# Fitting a nanobody to a DUF5329 domain-containing protein

A surface rich in charges and hydroxyl groups is already well served by water, so a binder must repay the hydrogen bonds it displaces. This site on a DUF5329 domain-containing protein poses that problem. A helix presents acidic and basic side chains beside a methionine, while nearby strands and loops mix serines and tyrosines with more positive charge and a leucine.

Target sequence: MQKMILPALLLSVFTSAQAITPQADGEVQQLLSFVGKSQCTFIRSGSSYSAKEAQDHLSMKYGKAKDKISSSEDFINEVASKSYLTGKPYSVQCPKTSEQPAKNWLNTELKRLRGAQKS

Starting nanobody: QVQLQESGGGLVQAGGSLRLSCAASGRNVSRYDMGWFRQAPGKEREFVATVSPSGGDTVYADFVKGRFTLSRDNAKNMVYLQMNSLKPEDTAVYYCGAAKYGDLYNLASGYDYWGQGTQVTVSS

Folding the sequences together gives this model.
Amino acid sequence: MQKMILPALLLSVFTSAQAITPQADGEVQQLLSFVGKSQCTFIRSGSSYSAKEAQDHLSMKYGKAKDKISSSEDFINEVASKSYLTGKPYSVQCPKTSEQPAKNWLNTELKRLRGAQKS
Amino acid sequence: QVQLQESGGGLVQAGGSLRLSCAASGRNVSRYDMGWFRQAPGKEREFVATVSPSGGDTVYADFVKGRFTLSRDNAKNMVYLQMNSLKPEDTAVYYCGAAKYGDLYNLASGYDYWGQGTQVTVSS
Repeated sequence: MQKMILPALLLSVFTSAQAITPQADGEVQQLLSFVGKSQCTFIRSGSSYSAKEAQDHLSMKYGKAKDKISSSEDFINEVASKSYLTGKPYSVQCPKTSEQPAKNWLNTELKRLRGAQKS
Repeated sequence: QVQLQESGGGLVQAGGSLRLSCAASGRNVSRYDMGWFRQAPGKEREFVATVSPSGGDTVYADFVKGRFTLSRDNAKNMVYLQMNSLKPEDTAVYYCGAAKYGDLYNLASGYDYWGQGTQVTVSS
């Protein structure tokens, strides 16, 4: 009886899936605004999309995934950087720069936002 | 606004073939994912296949792999589902769906526009 005690309380170590915090939601909203205000072209599966189209798309994806992620890093890694079904990475190309993974581009902005908050 | 119209359904014997067509119209339709779903009476709409805007990425439900081929012709704004080796279990209303952002979905909730459907009936 007592030995089934279990490692399962590994169960007690399981945090339930946590709802995204107001702070993380705010960071996601800032990232979405950053996408929409950019002068960049957004590339998926060989097709190019405007900043507004990318913003609208990522906002829709966020709404569907919001209950399944807990941080703005989760948003970047699982929602904003790759295709839901194929896992193929998204790319972004901004004026006078080479095409780069959307993941890198968004992580750079997240770091900038967090640095600005500390100042 | 996108409009989708399916055609090509009908009655066919088990082991037979049908080719479904979806005519798409509207702005930017060549940049949309295009998918096929089906719904049998009393069941949820079930994913069949989806294709990326360029036609370069195609995903099929496990139950249809090897029997169905999805293709698109962006010059004509047409999407085709060639269905071979049909089984009675394939009997359903087949729906064409379009998703605006080129992000392939196997979930009906990922699609923004739908056709009215075409009936496929496979007799034993």

All binding effects described here come from computed structures, and neither the structures nor the effects have been measured. Residues are numbered sequentially along each chain, without an antibody numbering scheme. Each variant is made from, and compared with, the best design so far, called the working design.

## CDR3 along the target's helix and loop

Y101W enlarges a CDR3 tyrosine that rests against Asp56 and His57 in the target's helix. The variant is predicted to bind more weakly. It has no reliably modelled binding position, so contacts cannot explain the loss, though the indole may be too bulky here.

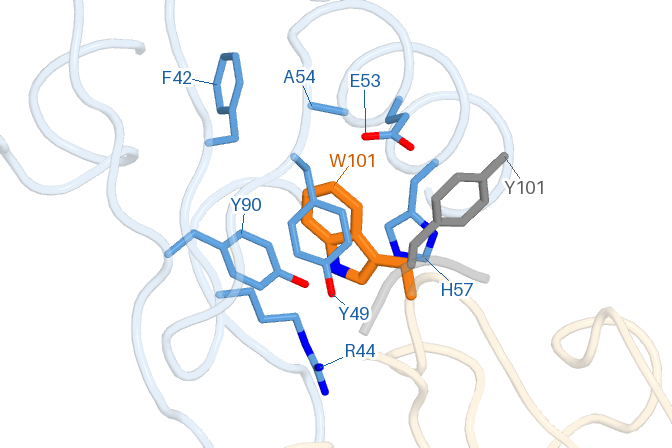
Y101W, with the old side chain gray, the new one orange and target residues blue, including Arg44, Tyr49, Glu53 and His57. Here and below, any dashes link polar atoms that lie close in one sampled model; the text follows the consensus of the predictions, so the two can differ.

N106D puts a negative charge on a CDR3 residue lying against the target's Leu85. The result is a predicted gain, and the edit enters the working design. Asp106 holds no steady target contact, but the nanobody shifts: its Asp33 forms a salt bridge with target Arg44, and its Ser54 bonds to the backbone of target Ser45. Some packing is lost elsewhere, and the benefit appears to be indirect.

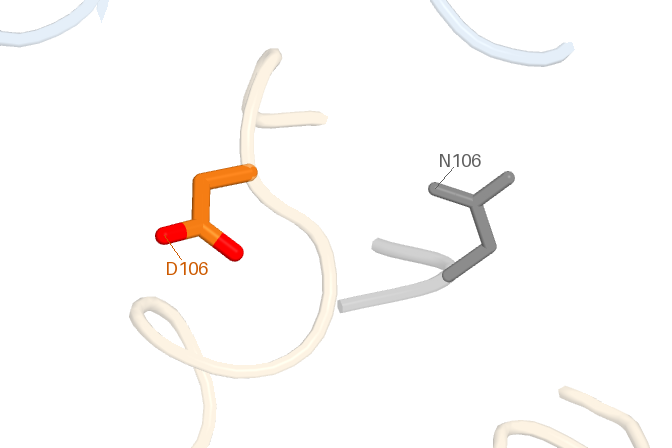
N106D, with the old binder laid onto the new pose and no target residue near enough to draw.

## CDR2 and CDR3 across the strands and helix

P53D replaces a CDR2 proline that only grazes the target's Ser47 and Tyr49. This is computed to be unfavorable, and proline stays. The aspartate hydrogen-bonds to both residues, but CDR3 loses bonds to target Asp56, His57 and the Leu85 backbone. In this setting, securing one loop may pull the other out of place.

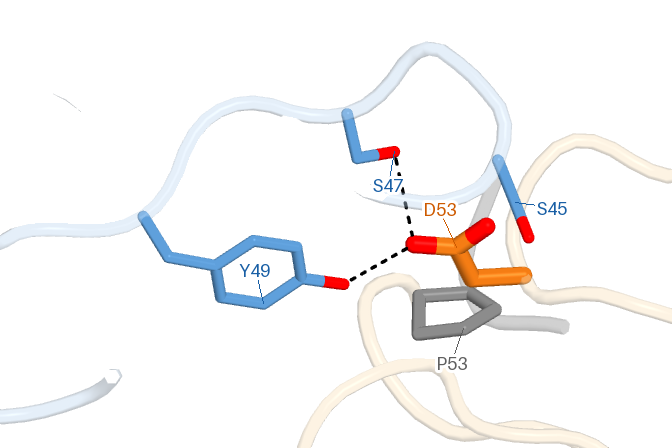
P53D beside target Ser45, Ser47 and Tyr49.

Y101N swaps a ring for a small amide. In the working design, the tyrosine hydrogen-bonds to target Asp56 and lies across Asp56, His57 and Met60. The edit is predicted to weaken binding and is dropped. Asn101 touches target His57 and bonds through its backbone to Arg44, while the pose shifts and binder Asp33 loses its salt bridge. Reduced coverage of the helix, with too little in return, is a plausible cause.

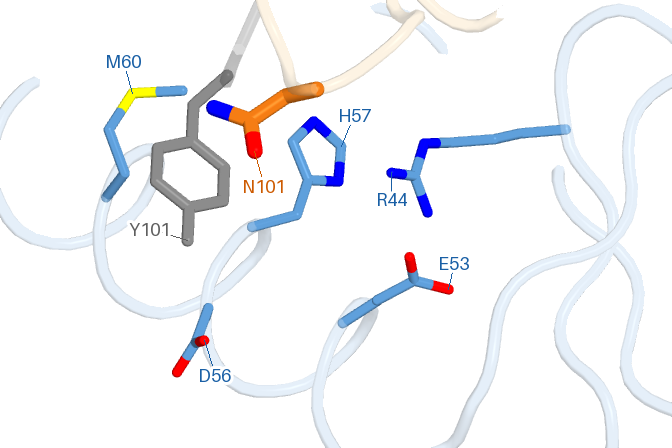
Y101N among target Arg44, Glu53, Asp56, His57 and Met60.

G102Y adds an aromatic ring to a CDR3 glycine whose backbone hydrogen-bonds to the target's His57. A large predicted loss follows. No dependable arrangement of the complex emerges, so the cause is uncertain. With its present neighbors, this position may rely on glycine's small size or backbone freedom.

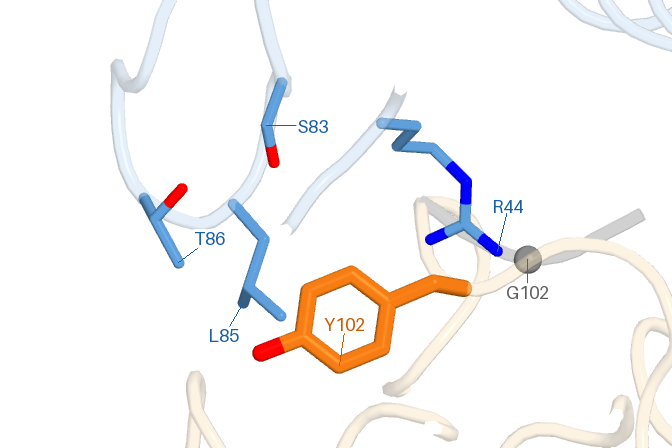
G102Y with target Arg44, Ser83, Leu85 and Thr86.

Y101H puts a smaller ring where tyrosine spans target Asp56, His57 and Met60. This variant is expected to be a weaker binder. Histidine still meets His57 and Met60 and adds a backbone bond to target Arg44, but lacks the bond to Asp56. The nanobody also moves, breaking CDR2's bonds to target Ser45, which suggests that a ring alone cannot replace tyrosine's reach and hydroxyl.

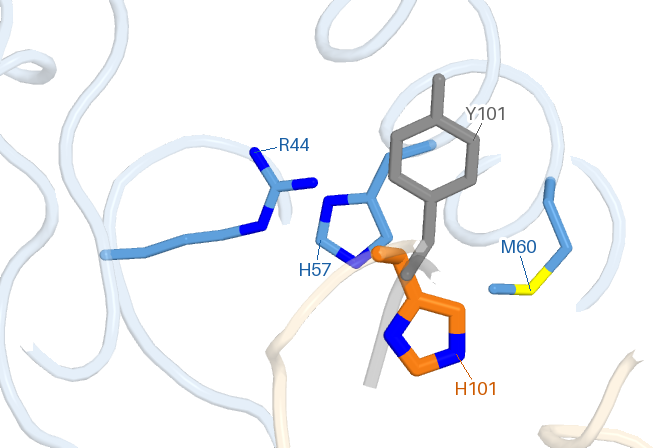
Y101H near target Arg44, His57 and Met60, with the old binder laid onto the new pose.

## CDR2 around the target's Ser45

D57F exchanges a CDR2 carboxylate for a nonpolar ring. The aspartate hydrogen-bonds to target Ser45, touches Thr86 and forms a salt bridge with Lys88. The variant is predicted to bind far more weakly. Its placement is too uncertain to assign contacts, but phenylalanine can supply neither polar interaction, which probably accounts for the loss.

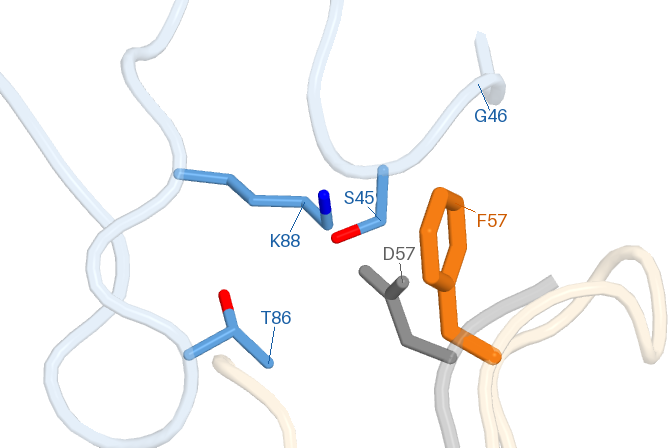
D57F with target Ser45, Gly46, Thr86 and Lys88.

G56S gives a small polar side chain to the adjacent CDR2 glycine, which has no consistent contact with the target. The edit is predicted to strengthen binding and joins N106D in the working design. Ser56 hydrogen-bonds to the backbone of target Ser45. It seems to help by reaching an available partner without disturbing other contacts.

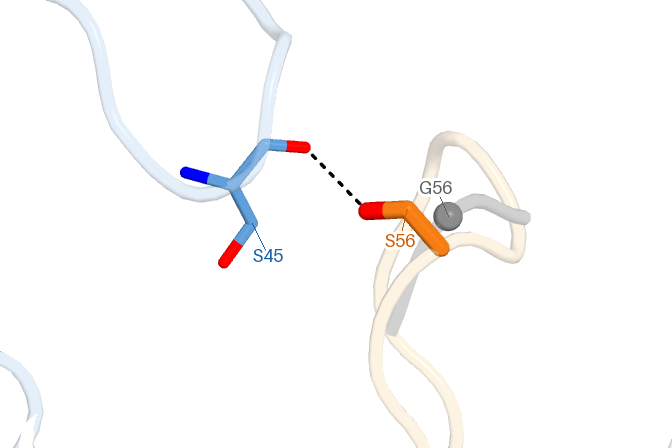
G56S next to target Ser45.

P53D is now made with Ser56 present, again replacing the proline that brushes target Ser47 and Tyr49. The predicted loss is large, and the edit is not kept. Asp53 bonds to both residues and forms a salt bridge with target Arg44, yet binder Ser54, Ser56 and Asp57 all lose their hydrogen bonds to target Ser45. The new interactions apparently cannot pay for that network.

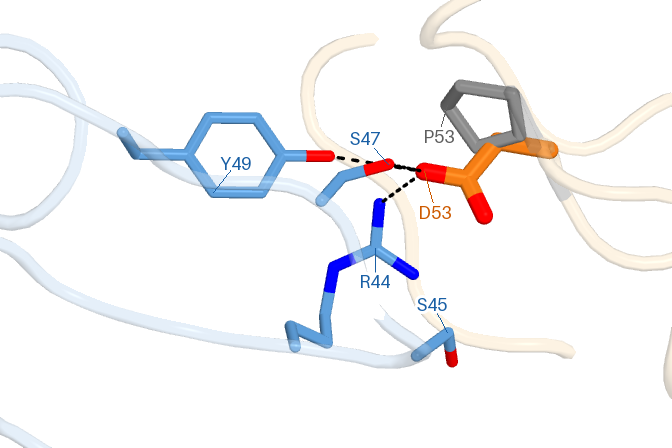
P53D with target Arg44, Ser45, Ser47 and Tyr49.

## The helix face and its neighboring strands

G102K places a long, positively charged side chain on the glycine whose backbone bonds to target His57. It is computed to be strongly unfavorable. As with tyrosine here, the complex cannot be modelled with confidence, perhaps because the surrounding loop, as it stands, cannot accommodate a large side chain.

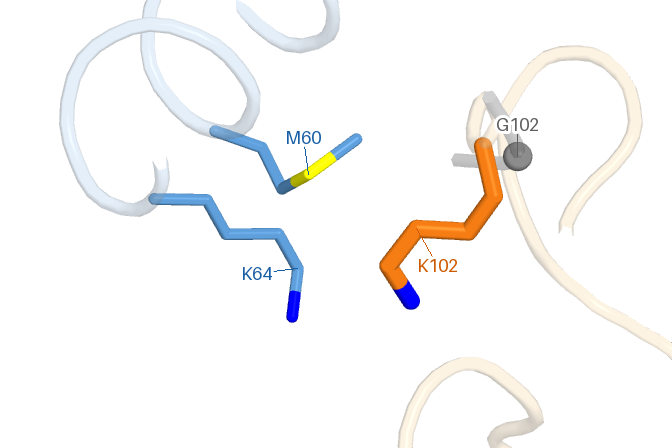
G102K near target Met60 and Lys64.

Y101N returns in the design carrying Ser56, removing the tyrosine that bonds to target Asp56 and covers His57 and Met60. The variant is expected to be a much weaker binder. Asn101 makes backbone hydrogen bonds to target Arg44 and His57, but binder Gly102 loses its bond to His57, and binder Leu104 leaves target Met60. The likely cost is a looser fit along the helix.

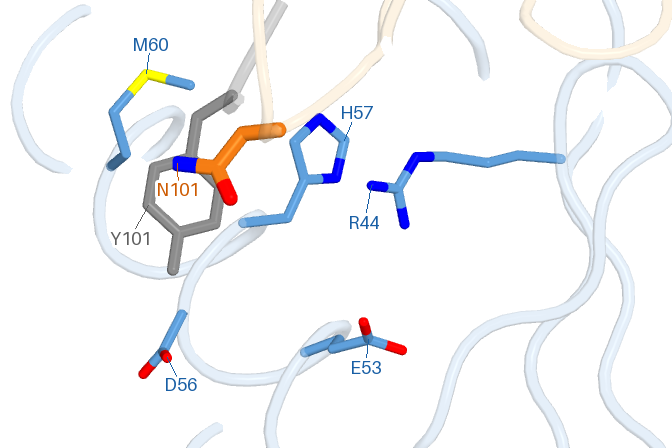
Y101N beside target Arg44, Glu53, Asp56, His57 and Met60.

P53D, Y101N and G102K are next made together. They replace the proline skimming target Ser47 and Tyr49, the tyrosine across Asp56, His57 and Met60, and the glycine bonded to His57. The variant is predicted to bind more tightly, and all three edits pass into the working design, although each alone gives a large predicted loss in the same background.

Binder Asp53 bonds to target Ser47 and Tyr49. Asn101 bonds to target Arg44 and the Glu53 backbone, while Lys102 keeps the backbone bond to target His57 and lies against Met60. Binder Asp103 switches its salt bridge from target Lys61 to Arg44. One interpretation is that shrinking residue 101 makes room for lysine, whose hydrocarbon stem takes over the methionine contact. The gain belongs to the combination, and no single edit can be credited.

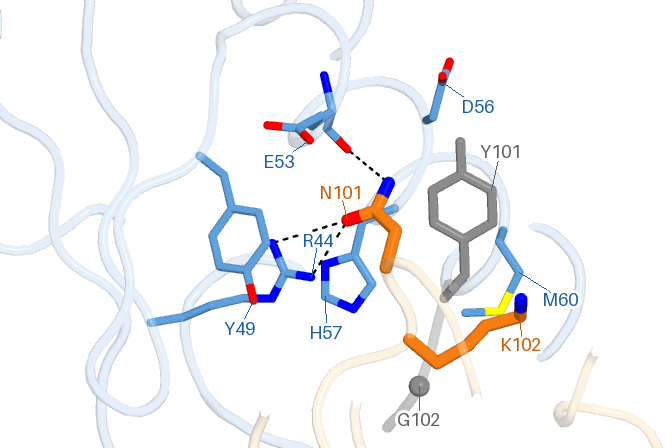
Y101N and G102K among target Arg44, Tyr49, Glu53, Asp56, His57 and Met60.

N101H puts a ring in place of the asparagine that bonds to target Arg44 and the Glu53 backbone and touches His57. This is predicted to weaken binding greatly, so asparagine remains. His101 leans on Glu53 but makes neither hydrogen bond, and binder Asp103 loses contact with target His57. The remodelled loop seems to depend on the amide's size and bonding geometry.

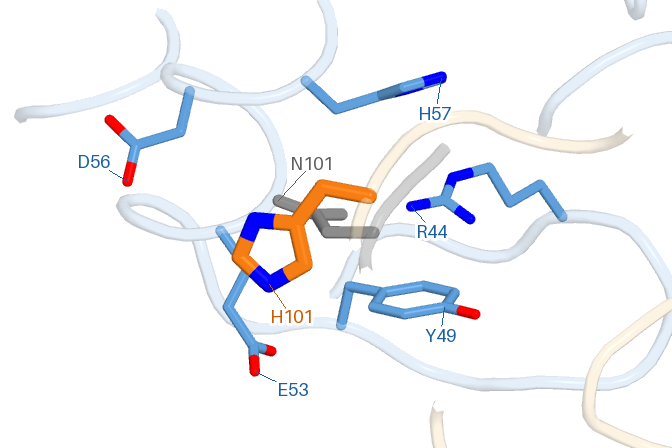
N101H with target Arg44, Tyr49, Glu53, Asp56 and His57.

## The flanks at target Glu53 and Lys64

R31E reverses the charge of a CDR1 arginine that forms a salt bridge with target Glu53, lies against Tyr49 and bonds to the Ser48 backbone. The outcome is a large predicted loss. No trustworthy pose is available to inspect, but placing one carboxylate near another would be expected to turn attraction into repulsion.

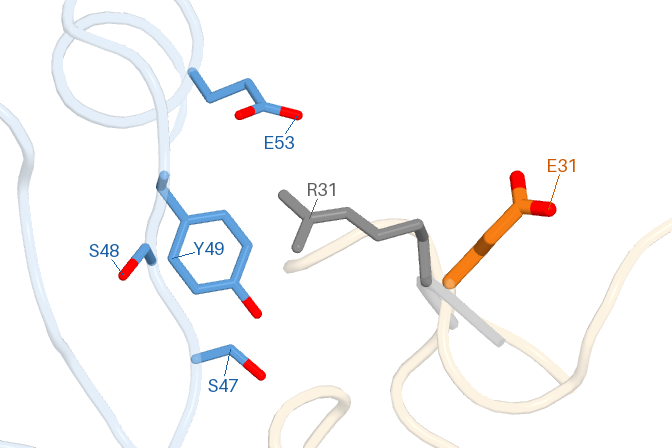
R31E laid onto the earlier design's pose, with target Ser47, Ser48, Tyr49 and Glu53.

G110E adds a negative charge at a CDR3 glycine with no lasting target contact. The edit is computed to be favorable and is carried forward. Glu110 forms a salt bridge with Lys64 on the target's helix, while binder Asp103 loses its bridge to target Arg44. The new pairing, made possible by glutamate's reach, presumably outweighs that loss.

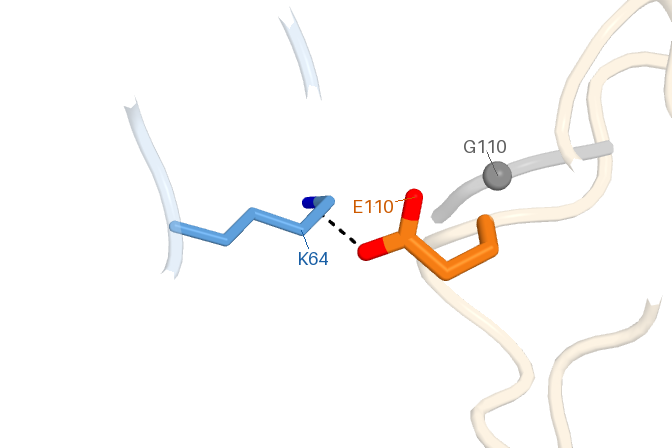
G110E beside target Lys64.

R31G removes the CDR1 side chain that engages target Ser48, Tyr49 and Glu53. The variant is predicted to bind far more weakly, and arginine stays. Gly31 makes no persistent contact. Because glycine brings no repelling charge, the result suggests that arginine's own interactions matter.

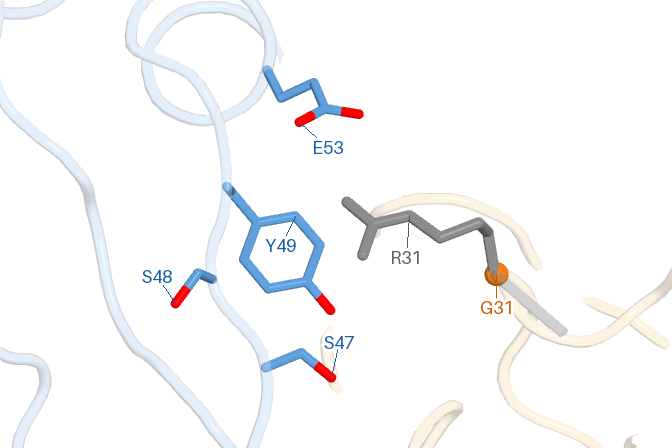
R31G with target Ser47, Ser48, Tyr49 and Glu53.

## The whole interface

The best design carries P53D, G56S, Y101N, G102K, N106D and G110E. It is predicted to bind far more tightly than the starting nanobody, and its interface is modelled with confidence.

Final sequence: QVQLQESGGGLVQAGGSLRLSCAASGRNVSRYDMGWFRQAPGKEREFVATVSDSGSDTVYADFVKGRFTLSRDNAKNMVYLQMNSLKPEDTAVYYCGAAKNKDLYDLASEYDYWGQGTQVTVSS

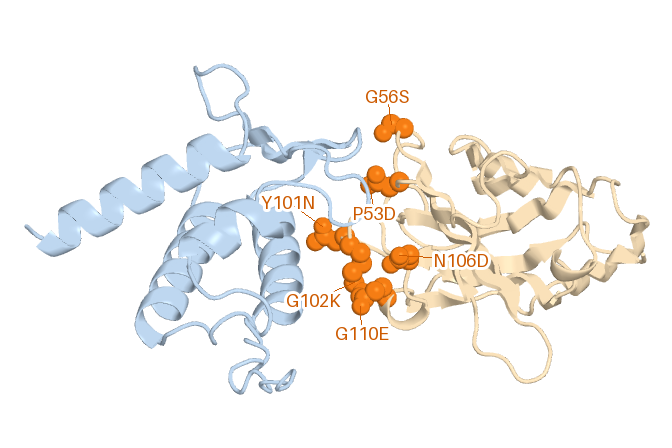
The whole final complex, with the target pale blue, the binder pale orange and side chains that differ from the start as orange spheres.

The predictions favor a binder that answers this target's charges locally: Arg31 opposite target Glu53, Asp57 opposite target Lys88, and Glu110 opposite target Lys64. In CDR2 they favor small polar side chains, with Ser54, Ser56 and Asp57 gathered around target Ser45. In CDR3, aspartate is preferred to asparagine at 106, where it ends up against target Leu85. Binder Asp103 bonds to target Ser45, Ser83 and Tyr90, and binder Tyr105 covers target Met60, Lys64 and Tyr84, though neither position is tested by an edit.

Binder positions 53, 101 and 102 are best treated as a set. With Pro53 and Gly102, tyrosine is the preferred residue of those tried at 101, but Asp53, Asn101 and Lys102 together are computed to be better still. The predictions argue against making those edits singly, placing histidine or tryptophan at 101, introducing an aromatic ring at 57 or 102, or giving up the arginine at 31. A new contact on this polar surface is worth judging against the hydrogen bonds it costs elsewhere.